Substitutions in a nanobody designed against a Gemmiger sigma factor-like protein

The target was a sigma factor-like helix-turn-helix DNA-binding protein from Gemmiger: MTYEEKVRWLRRYRDALRLEEELRQELEAQRARACKTTAALTGMPGGGSSSRDKIPESVERILDIVSALQTQTDICTDICGEIISFVNNISDTRTEEIFRRRYIRGETFEAIAEAMDLSSKWVKMLHDKFLQSTNIF

The starting nanobody, numbered sequentially along its chain, was: QVQLVESGGGLVQPGGSLRLSCVDSRSSFRKLRWNWYRQAPGKERELVAALSRRGRAKYADSVKGRFTISRDNAKNTVYLQMRDLKPEDTAVYYCNLIEDLFYGKQPWGQGTQVTVSS

The predicted pose of the binder on its target:
Amino acid sequence: MTYEEKVRWLRRYRDALRLEEELRQELEAQRARACKTTAALTGMPGGGSSSRDKIPESVERILDIVSALQTQTDICTDICGEIISFVNNISDTRTEEIFRRRYIRGETFEAIAEAMDLSSKWVKMLHDKFLQSTNIF
Amino acid sequence: QVQLVESGGGLVQPGGSLRLSCVDSRSSFRKLRWNWYRQAPGKERELVAALSRRGRAKYADSVKGRFTISRDNAKNTVYLQMRDLKPEDTAVYYCNLIEDLFYGKQPWGQGTQVTVSS
């Protein structure tokens, strides 16, 4: 794997969490929209429904998002296990902490350097050196 | 932290089979992933097999088709069935598991020695 492919592989956990959060936010927005639509419909005369078995578009959208969110939560769990397993197997203690902070906790290199009392250049060097010499399973 | 006990290693001839076991004495935490690693003298510890919570198995290329990872939830035990063993499989084998809500460093057990004599 190239360096860029390794970084992309390691970023999968934080990226998966971001997508999960986006789905949660979209679900909340769709529930709010559906609530407003239901209130408007209950104040209107009955009519306009084409079938008593037809699912309204708003309910169908909510069900789709719930299904996607369930799938995404499972994906996050699987990737979490993979990334933690990789990080736990790093033998050098400082390198392990850099990778845990970067790829599990989602910290910037600058924040990591401050927390570990190292320069940002040194943190990036340890990170890059390890990735150049390691294979990802 | 969880104490893991690996067992089932031994001396075997090439082409032979062994089944390794890993028992978790504490069963209260949700597990995300079970791993088997091995470490030969003078080498880095390498991942050999992994089982996700959803039941998906992954294997190192060197053991694909020969090793099978499985789990018995009732016994809190993960297994590594090793078949067609080769001298290059000689190593200390370690199990490891990843628990939900515990993302810190996890210690390694004593492992179990597998020796394949040529």
């Amino acid at each position: 794997m190239t360096y860029e492919e390794k970084v992309r592989w390691l970023r999968r956990y934080r990226d998966a969490l971001r997508l999960e959060e986006e789905l949660r936010q979209e679900l909340e927005a769709q529930r709010a929209r559906a609530c407003k639509t239901t209130a408007a419909l209950t104040g209107m005369p009955g009519g306009g429904s084409s079938s008593r078995d037809k699912i309204p578009e708003s309910v169908e959208r909510i069900l789709d998002i719930v299904s996607a969110l369930q799938t995404q939560t499972d994906i996050c769990t699987d990737i979490c296990g993979e990334i933690i397993s990789f990080v736990n197997n790093i033998s050098d203690t400082r390198t392990e902490e850099i990778f845990r902070r970067r790829y599990i906790r989602g910290e910037t290199f600058e924040a990591i350097a401050e927390a570990m009392d190292l320069s940002s250049k040194w943190v990036k060097m340890l990170h890059d050196k390890f990735l150049q010499s390691t294979n990802i399973f | 932290q969880v104490q893991l006990v690996e067992s089932g290693g031994g001396l075997v001839q090439p082409g032979g089979s062994l089944r390794l076991s890993c028992v978790d004495s504490r069963s209260s935490f949700r597990k995300l992933r079970w791993n088997w690693y091995r470490q030969a003298p003078g080498k880095e510890r390498e991942l050999v097999a992994a089982l996700s919570r959803r039941g998906r198995a992954k294997y190192a290329d060197s053991v694909k088709g020969r090793f099978t990872i499985s789990r018995d939830n009732a016994k809190n035990t993960v297994y590594l069935q090793m078949r067609d063993l080769k001298p290059e499989d000689t190593a200390v084998y370690y199990c490891n598991l990843i628990e939900d809500l515990f993302y810190g460093k996890q210690p390694w057990g004593q492992g179990t020695q597998v020796t394949v004599s040529s």

All structures and effects on binding described here were computed, not measured.

The first variant carried L32I in CDR1 and was more likely to bind than the starting design, by the model. L32 had rested against T77 and C80 on a target helix, and isoleucine kept both contacts while also reaching target G81. Glycine leaves a shallow hollow on a helix surface, which isoleucine, branching closer to its backbone than leucine, may have filled more snugly. This variant became the baseline.

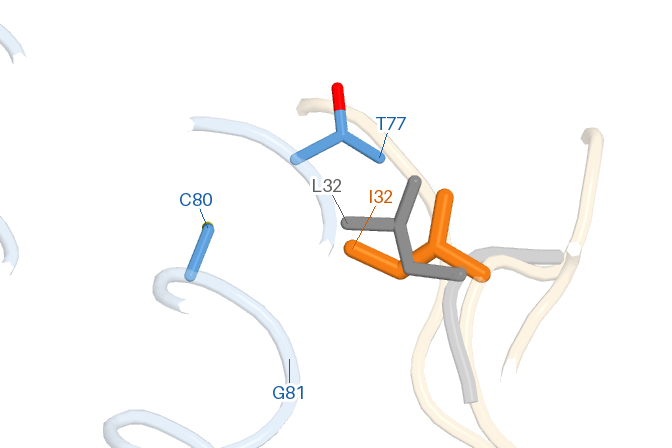
L32I is shown with target T77, C80 and G81, with the old side chain in gray, the new one in orange and target residues in blue. The close-ups each come from a single predicted structure, whose polar contacts are dashed; the description keeps to bonds found in a majority of the models.

I32T, at the same position, lowered the predicted likelihood of binding. Threonine retained target T77 but lost C80 and G81, while binder R54 gained a contact with target D78. Threonine branches like isoleucine but is shorter and polar, so branching alone was apparently insufficient without a larger nonpolar surface. I32 was retained.

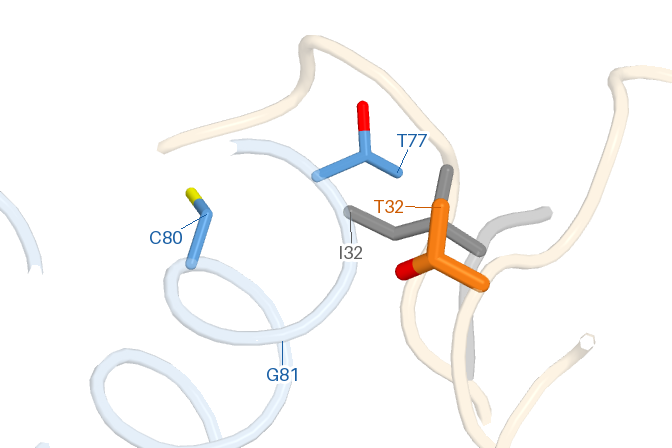
I32T is shown beside target T77, C80 and G81.

With R56S in CDR2, the model found the nanobody about as likely to bind as the baseline. Neither arginine nor serine made a persistent contact with the target, which probably explains why the long, charged side chain was dispensable. The substitution was not carried forward.

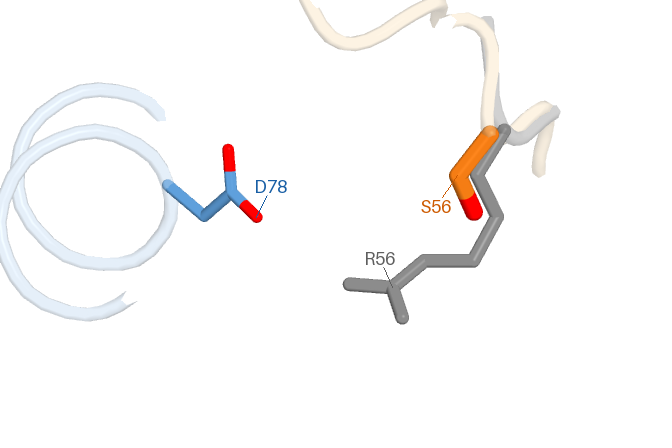
R56S is shown with target D78.

R33K in CDR1 made binding less likely in the model. R33 had lain against target G81 and E82, whereas lysine reached only G81. Binder I32 also lost target C80, although binder R53 gained contacts with target D74 and T77, including a hydrogen bond to the D74 backbone. Since the positive charge was preserved, the broad, flat end of arginine may have been the useful feature. The baseline stayed as it was.

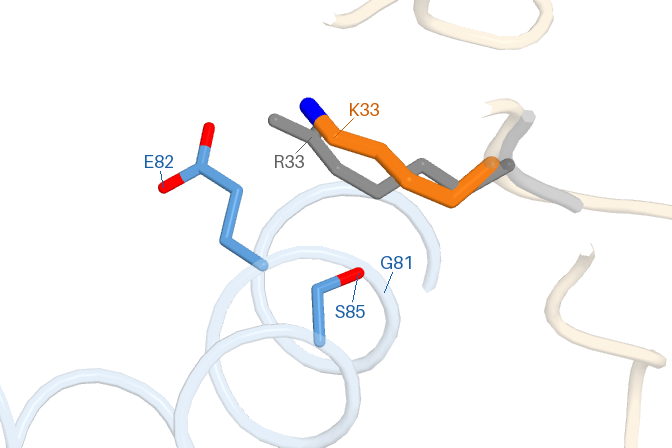
R33K is shown with target G81, E82 and S85.

The next variant combined R54T in CDR2 with Y103L and G104T in CDR3, and its predicted likelihood of binding was essentially unchanged. T54 still touched target D74 but exchanged the salt bridge there for a hydrogen bond to target D78. Binder Y103 had contacted target C80, I84 and I104 and formed a backbone hydrogen bond to R100; leucine maintained none of these. T104 lost the glycine's glancing contacts with target N88 and R100, and binder I32 lost target C80. Binder K105, however, came against target N88 and hydrogen-bonded to its backbone. Either the gains offset the losses or the tyrosine contributed less than its contacts suggested. The variant was not adopted.

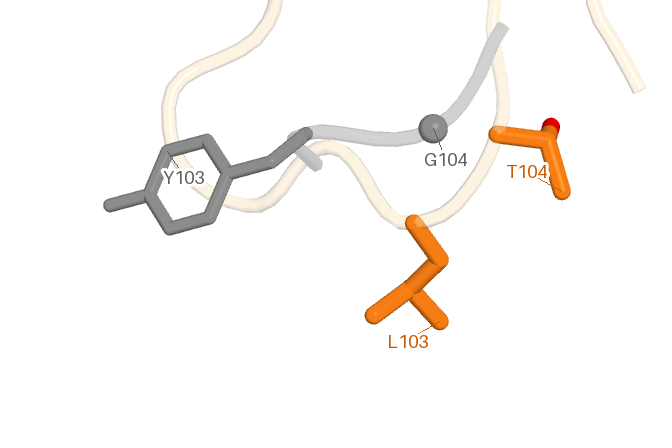
Y103L and G104T are shown with the old binder laid onto the new pose and no target residue close enough to be drawn.

Together, I32Y, R56T and F102I gave a nanobody that was less likely to bind, by the model. Y32 touched target T77 but no longer C80 or G81, and binder Y103 lost target C80 and I84. Binder position 56 still had no stable contact, and position 102 only grazed target I84 with either side chain. A poor fit of the bulky ring at position 32 was the most plausible cause, though it was not tested alone. None of the substitutions was kept.

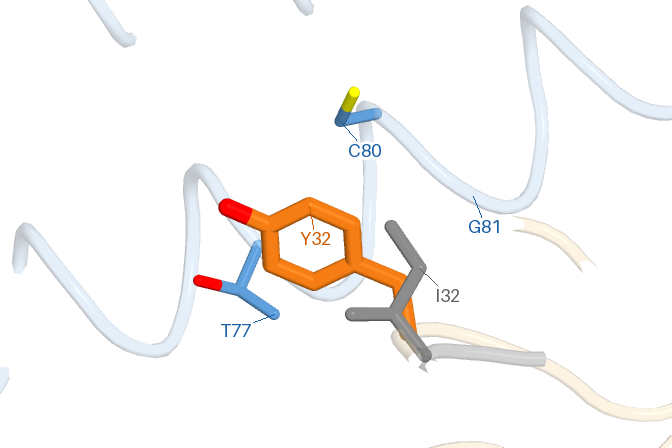
I32Y is shown against target T77, C80 and G81.

K58S, I98D and Y103K in combination made predicted binding far less likely. In the baseline, K58 in CDR2 formed a salt bridge with target E82, while I98 and Y103 in CDR3 both lay against target I84. The variant could not be placed reliably on the target, so its contacts were unknown. Removing a charge pair while bringing charges next to a nonpolar residue could have been costly, but the effects could not be separated. The baseline was kept.

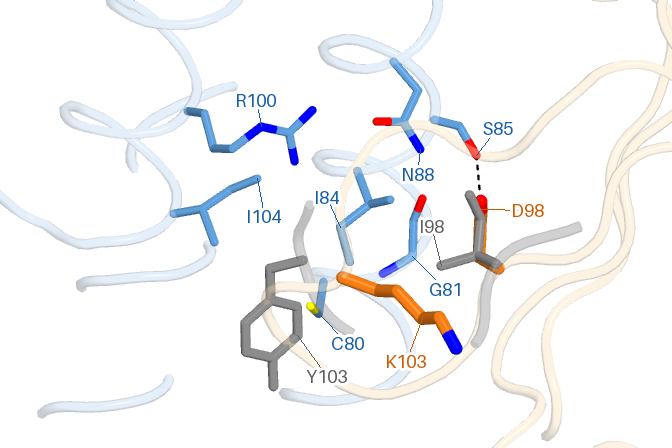
I98D and Y103K are shown with target residues including C80, I84, R100 and I104.

I98L alone left the modelled likelihood of binding about the same. Leucine preserved the contact with target I84 and added G81, and binder Y103 and K105 both engaged target N88. In exchange, binder I32 lost target C80 and G81, and framework residue Y37 lost its hydrogen bond to the backbone of target S85. An aliphatic residue of equal size thus seemed acceptable at position 98. The result also suggested that lost contacts alone did not fully explain the earlier outcomes at position 32. The baseline retained I98.

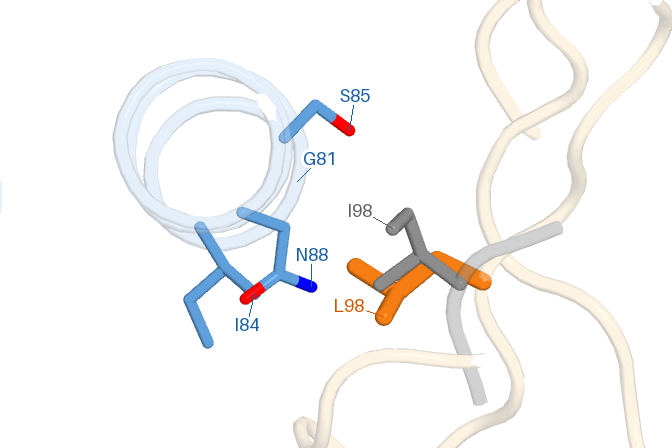
I98L is shown with target G81, I84, S85 and N88.

When I98L was joined by I32A and S52R, the nanobody was far less likely to bind, by the model. No dependable arrangement of the complex emerged. Alanine removed most of the side chain that had met target T77, C80 and G81, and arginine added bulk in CDR2 where serine had just brushed target D78. Because I98L was tolerated alone, one or both of its companions were probably involved. The variant was set aside.

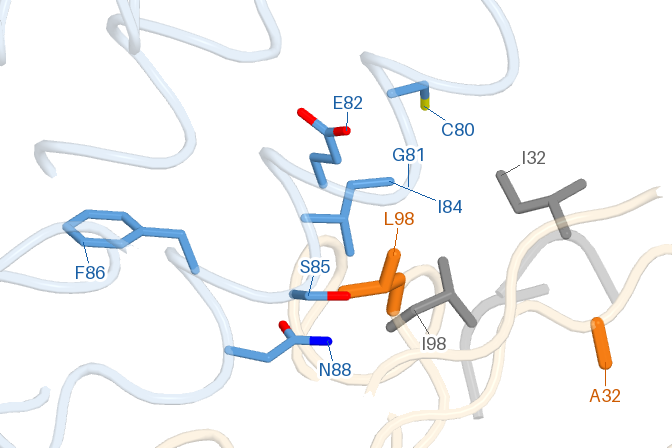
I98L and I32A are shown near target C80, G81, I84 and S85, with the variant laid onto the earlier design's pose.

N35D, Y103D and K105R together produced no appreciable change in the predicted likelihood of binding. D35 in CDR1 kept the asparagine's hydrogen bond to target S85, which also gained contacts from binder R33 and Y37. D103 held none of the tyrosine's contacts. R105 stayed against target E96 without the lysine's salt bridge and hydrogen-bonded to the backbone of target I90 and S91. Y103 again appeared replaceable, at least when new contacts formed elsewhere. These substitutions were not carried forward.

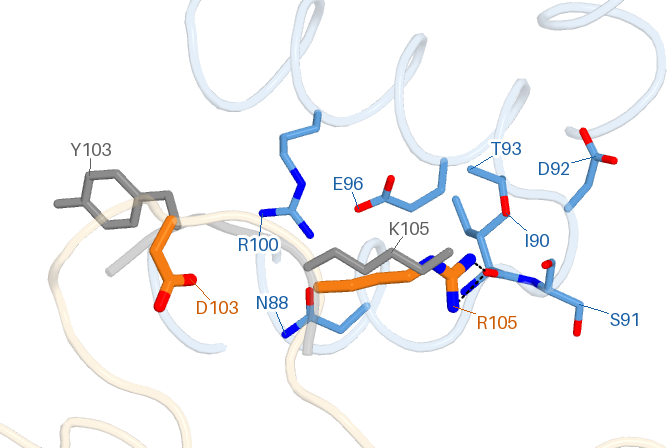
K105R and Y103D are shown with target residues including I90, S91, E96 and R100.

The model judged a variant bearing I32H, R54A and R56Q less likely to bind. Histidine, like threonine and tyrosine before it, reached only target T77. Alanine removed the salt bridge between binder R54 and target D74, and Q56, like R56, had no lasting partner. Elsewhere, binder I98 gained target G81 and binder Y103 lost target I104. The decline fitted a preference for an aliphatic residue at position 32, although shortening R54 may have contributed. The baseline did not change.

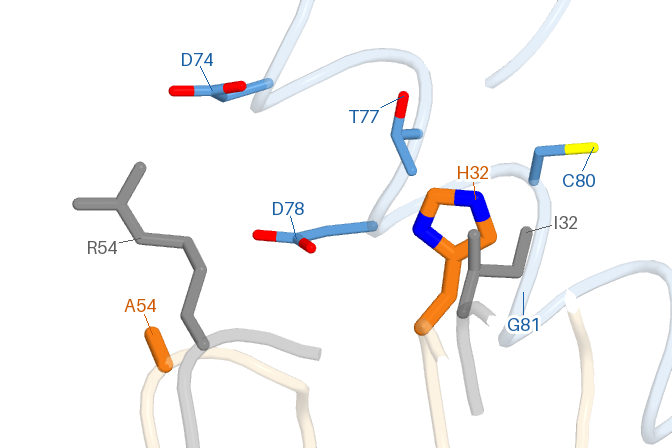
I32H and R54A are shown with target D74, T77, D78, C80 and G81.

Combining I32T with F102L and Y103E reduced the computed likelihood of binding. T32 again contacted only target T77, and L102 skimmed target I84 as phenylalanine had. E103 kept the backbone hydrogen bond to target R100 and the contact with target I104 but lost C80 and I84. I32T had been unfavorable alone and could have accounted for the result, leaving the effects of the other two uncertain. None was retained.

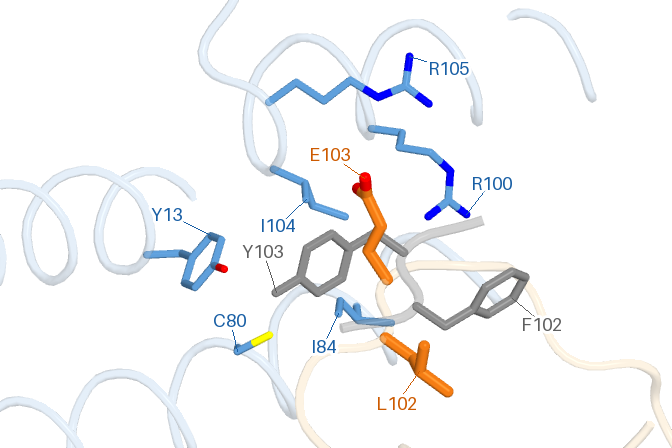
Y103E and F102L are shown with target residues including C80, I84, R100 and I104.

With I32Y, N96R and G104K, binding became far less likely in the model, which did not settle on a bound position. In the baseline, binder N96 had lightly touched target S85 and N88, and binder G104 had lightly touched target N88 and R100. Long, positive side chains at these CDR3 sites may have crowded the interface or been repelled by R100, compounding the loss of isoleucine at position 32. The variant was discarded.

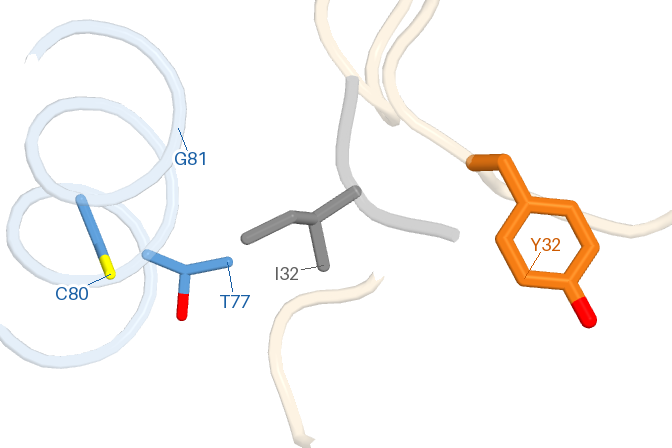
I32Y is shown with target T77, C80 and G81.

R33Y, N96Y and E99D together made the nanobody far more likely to bind, by the model. Y33 lay against target G81 and E82 as arginine had, consistent with a preference for a flat group over a charge. Y96 turned the asparagine's marginal contact with target N88 into close packing and a hydrogen bond. Neither glutamate nor aspartate at binder position 99 engaged the target steadily. In CDR2, S52 now met and hydrogen-bonded to target D78, and R53 reached target T77, while I32 in CDR1 lost target C80. The tyrosines may have seated the nanobody more closely along the helix, but no substitution could be credited individually. All three were carried into the new baseline.

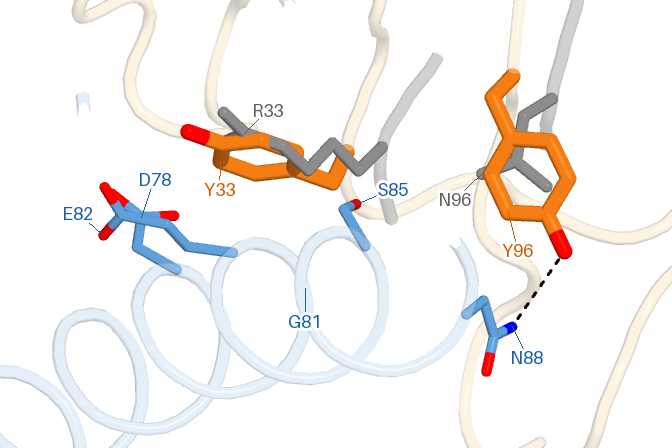
R33Y and N96Y are shown with target D78, G81, E82, S85 and N88.

Against this baseline, S52V, K58P and I98S sharply reduced the predicted likelihood of binding. No reliable complex was obtained, so any explanation rested on the earlier contacts. Valine lacked the hydroxyl of S52, which had hydrogen-bonded to target D78. Proline could not replace the salt bridge from K58 to target E82, and may have disturbed both the binder's backbone and its contact with target F137. Serine offered little nonpolar surface to target I84. The substitutions were not kept.

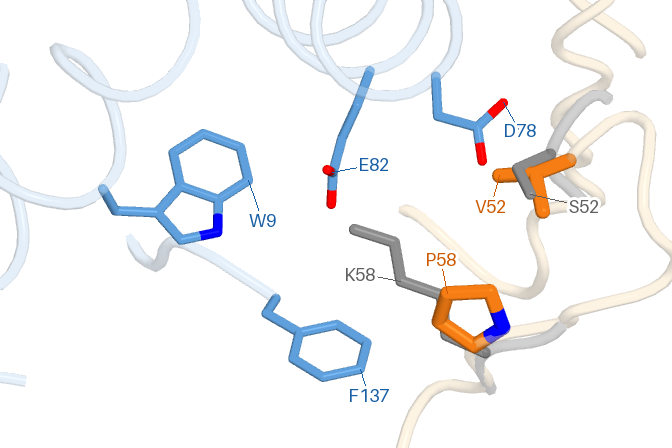
K58P and S52V are shown with target W9, D78, E82 and F137, with the variant laid onto the earlier design's pose.

The single substitution I98V left the nanobody less likely to bind, according to the model. Valine still touched target I84 and added S85, while binder R54 gained a backbone hydrogen bond to target D78, and binder Y103 and K105 engaged target N88. However, framework residues Y37 and R45 lost hydrogen bonds to target S85 and N89, respectively. As leucine had been tolerated in the earlier baseline, the smaller valine may have shifted the nanobody at the expense of these framework bonds. I98 was retained.

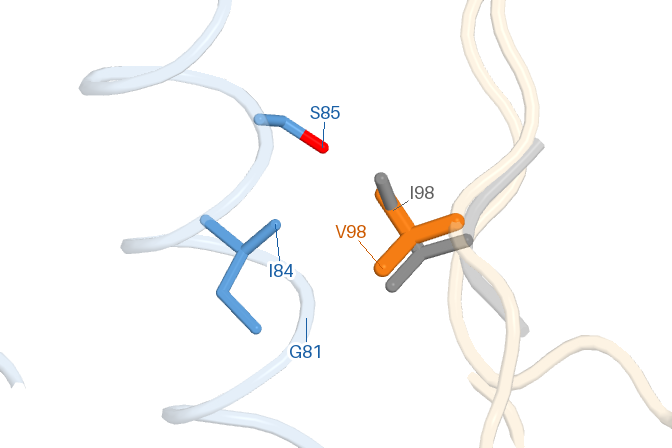
I98V is shown with target G81, I84 and S85.

A variant with Y33A, K58T and K105T was far less likely to bind in the model, and its position on the target could not be established. It lacked the ring that had covered target G81 and E82, along with the lysines that had formed salt bridges to target E82 and E96. Lost packing and lost charge pairing probably both mattered, in unknown proportions. The baseline stood.

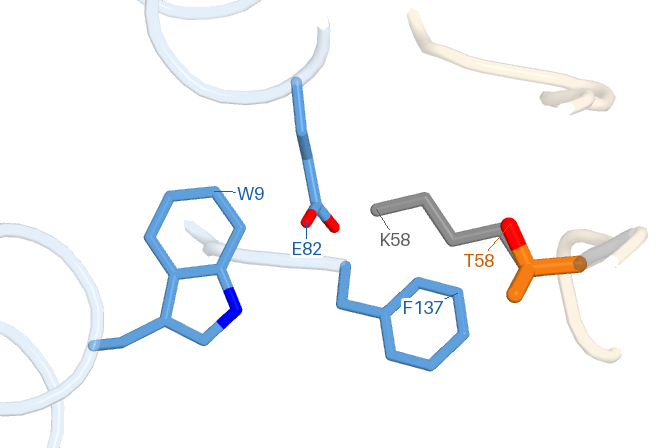
K58T is shown with target W9, E82 and F137, with the variant laid onto the earlier design's pose.

The best design overall carried L32I, R33Y, N96Y and E99D. It had a confidently predicted interface and, by the model, was far more likely to bind than the starting nanobody.

Its sequence was: QVQLVESGGGLVQPGGSLRLSCVDSRSSFRKIYWNWYRQAPGKERELVAALSRRGRAKYADSVKGRFTISRDNAKNTVYLQMRDLKPEDTAVYYCYLIDDLFYGKQPWGQGTQVTVSS

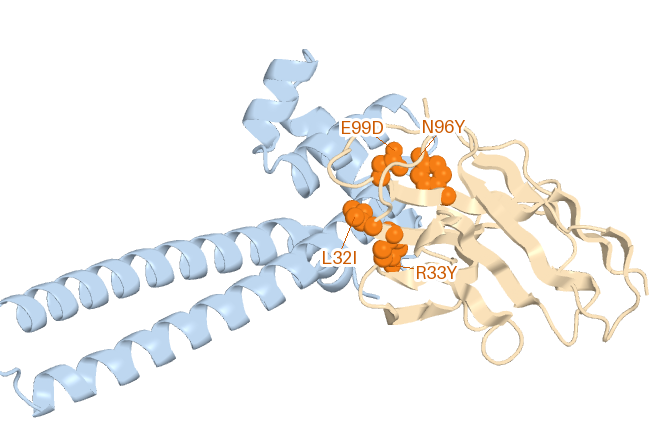
The whole final complex is shown with the target in pale blue, the binder in pale orange and the side chains that differ from the start as orange spheres.

Taken together, the predictions favored a binder that covered the target's helical surface from D74 to N89 with well-fitted nonpolar and aromatic side chains. Single substitutions supported isoleucine at binder position 32, against target T77 and G81, and isoleucine or leucine at position 98, against target I84. Binder position 33 appeared to suit a broad, flat side chain over target G81 and E82. The largest gain came when tyrosine there was combined with E99D and a tyrosine at position 96 that hydrogen-bonded to target N88.

Around this center, the favored design placed polar and positive groups opposite the target's acidic residues: binder S52 and R54 at D78, K58 at E82, and K105 at E96. Binder N35, Y37 and R45 added hydrogen bonds to target S85 and N89. None of these binder positions was varied alone, and R54T, N35D and K105R were tolerated in combinations. Binder position 56 seemed to matter little, and Y103 could be replaced in some combinations despite its extensive contacts.

The predictions disfavored threonine at binder position 32, lysine at 33 and valine at 98. On the weaker evidence of combined substitutions, they also argued against very small or aromatic residues at 32, polar residues at 98, arginine at 96, and replacing S52 or K58.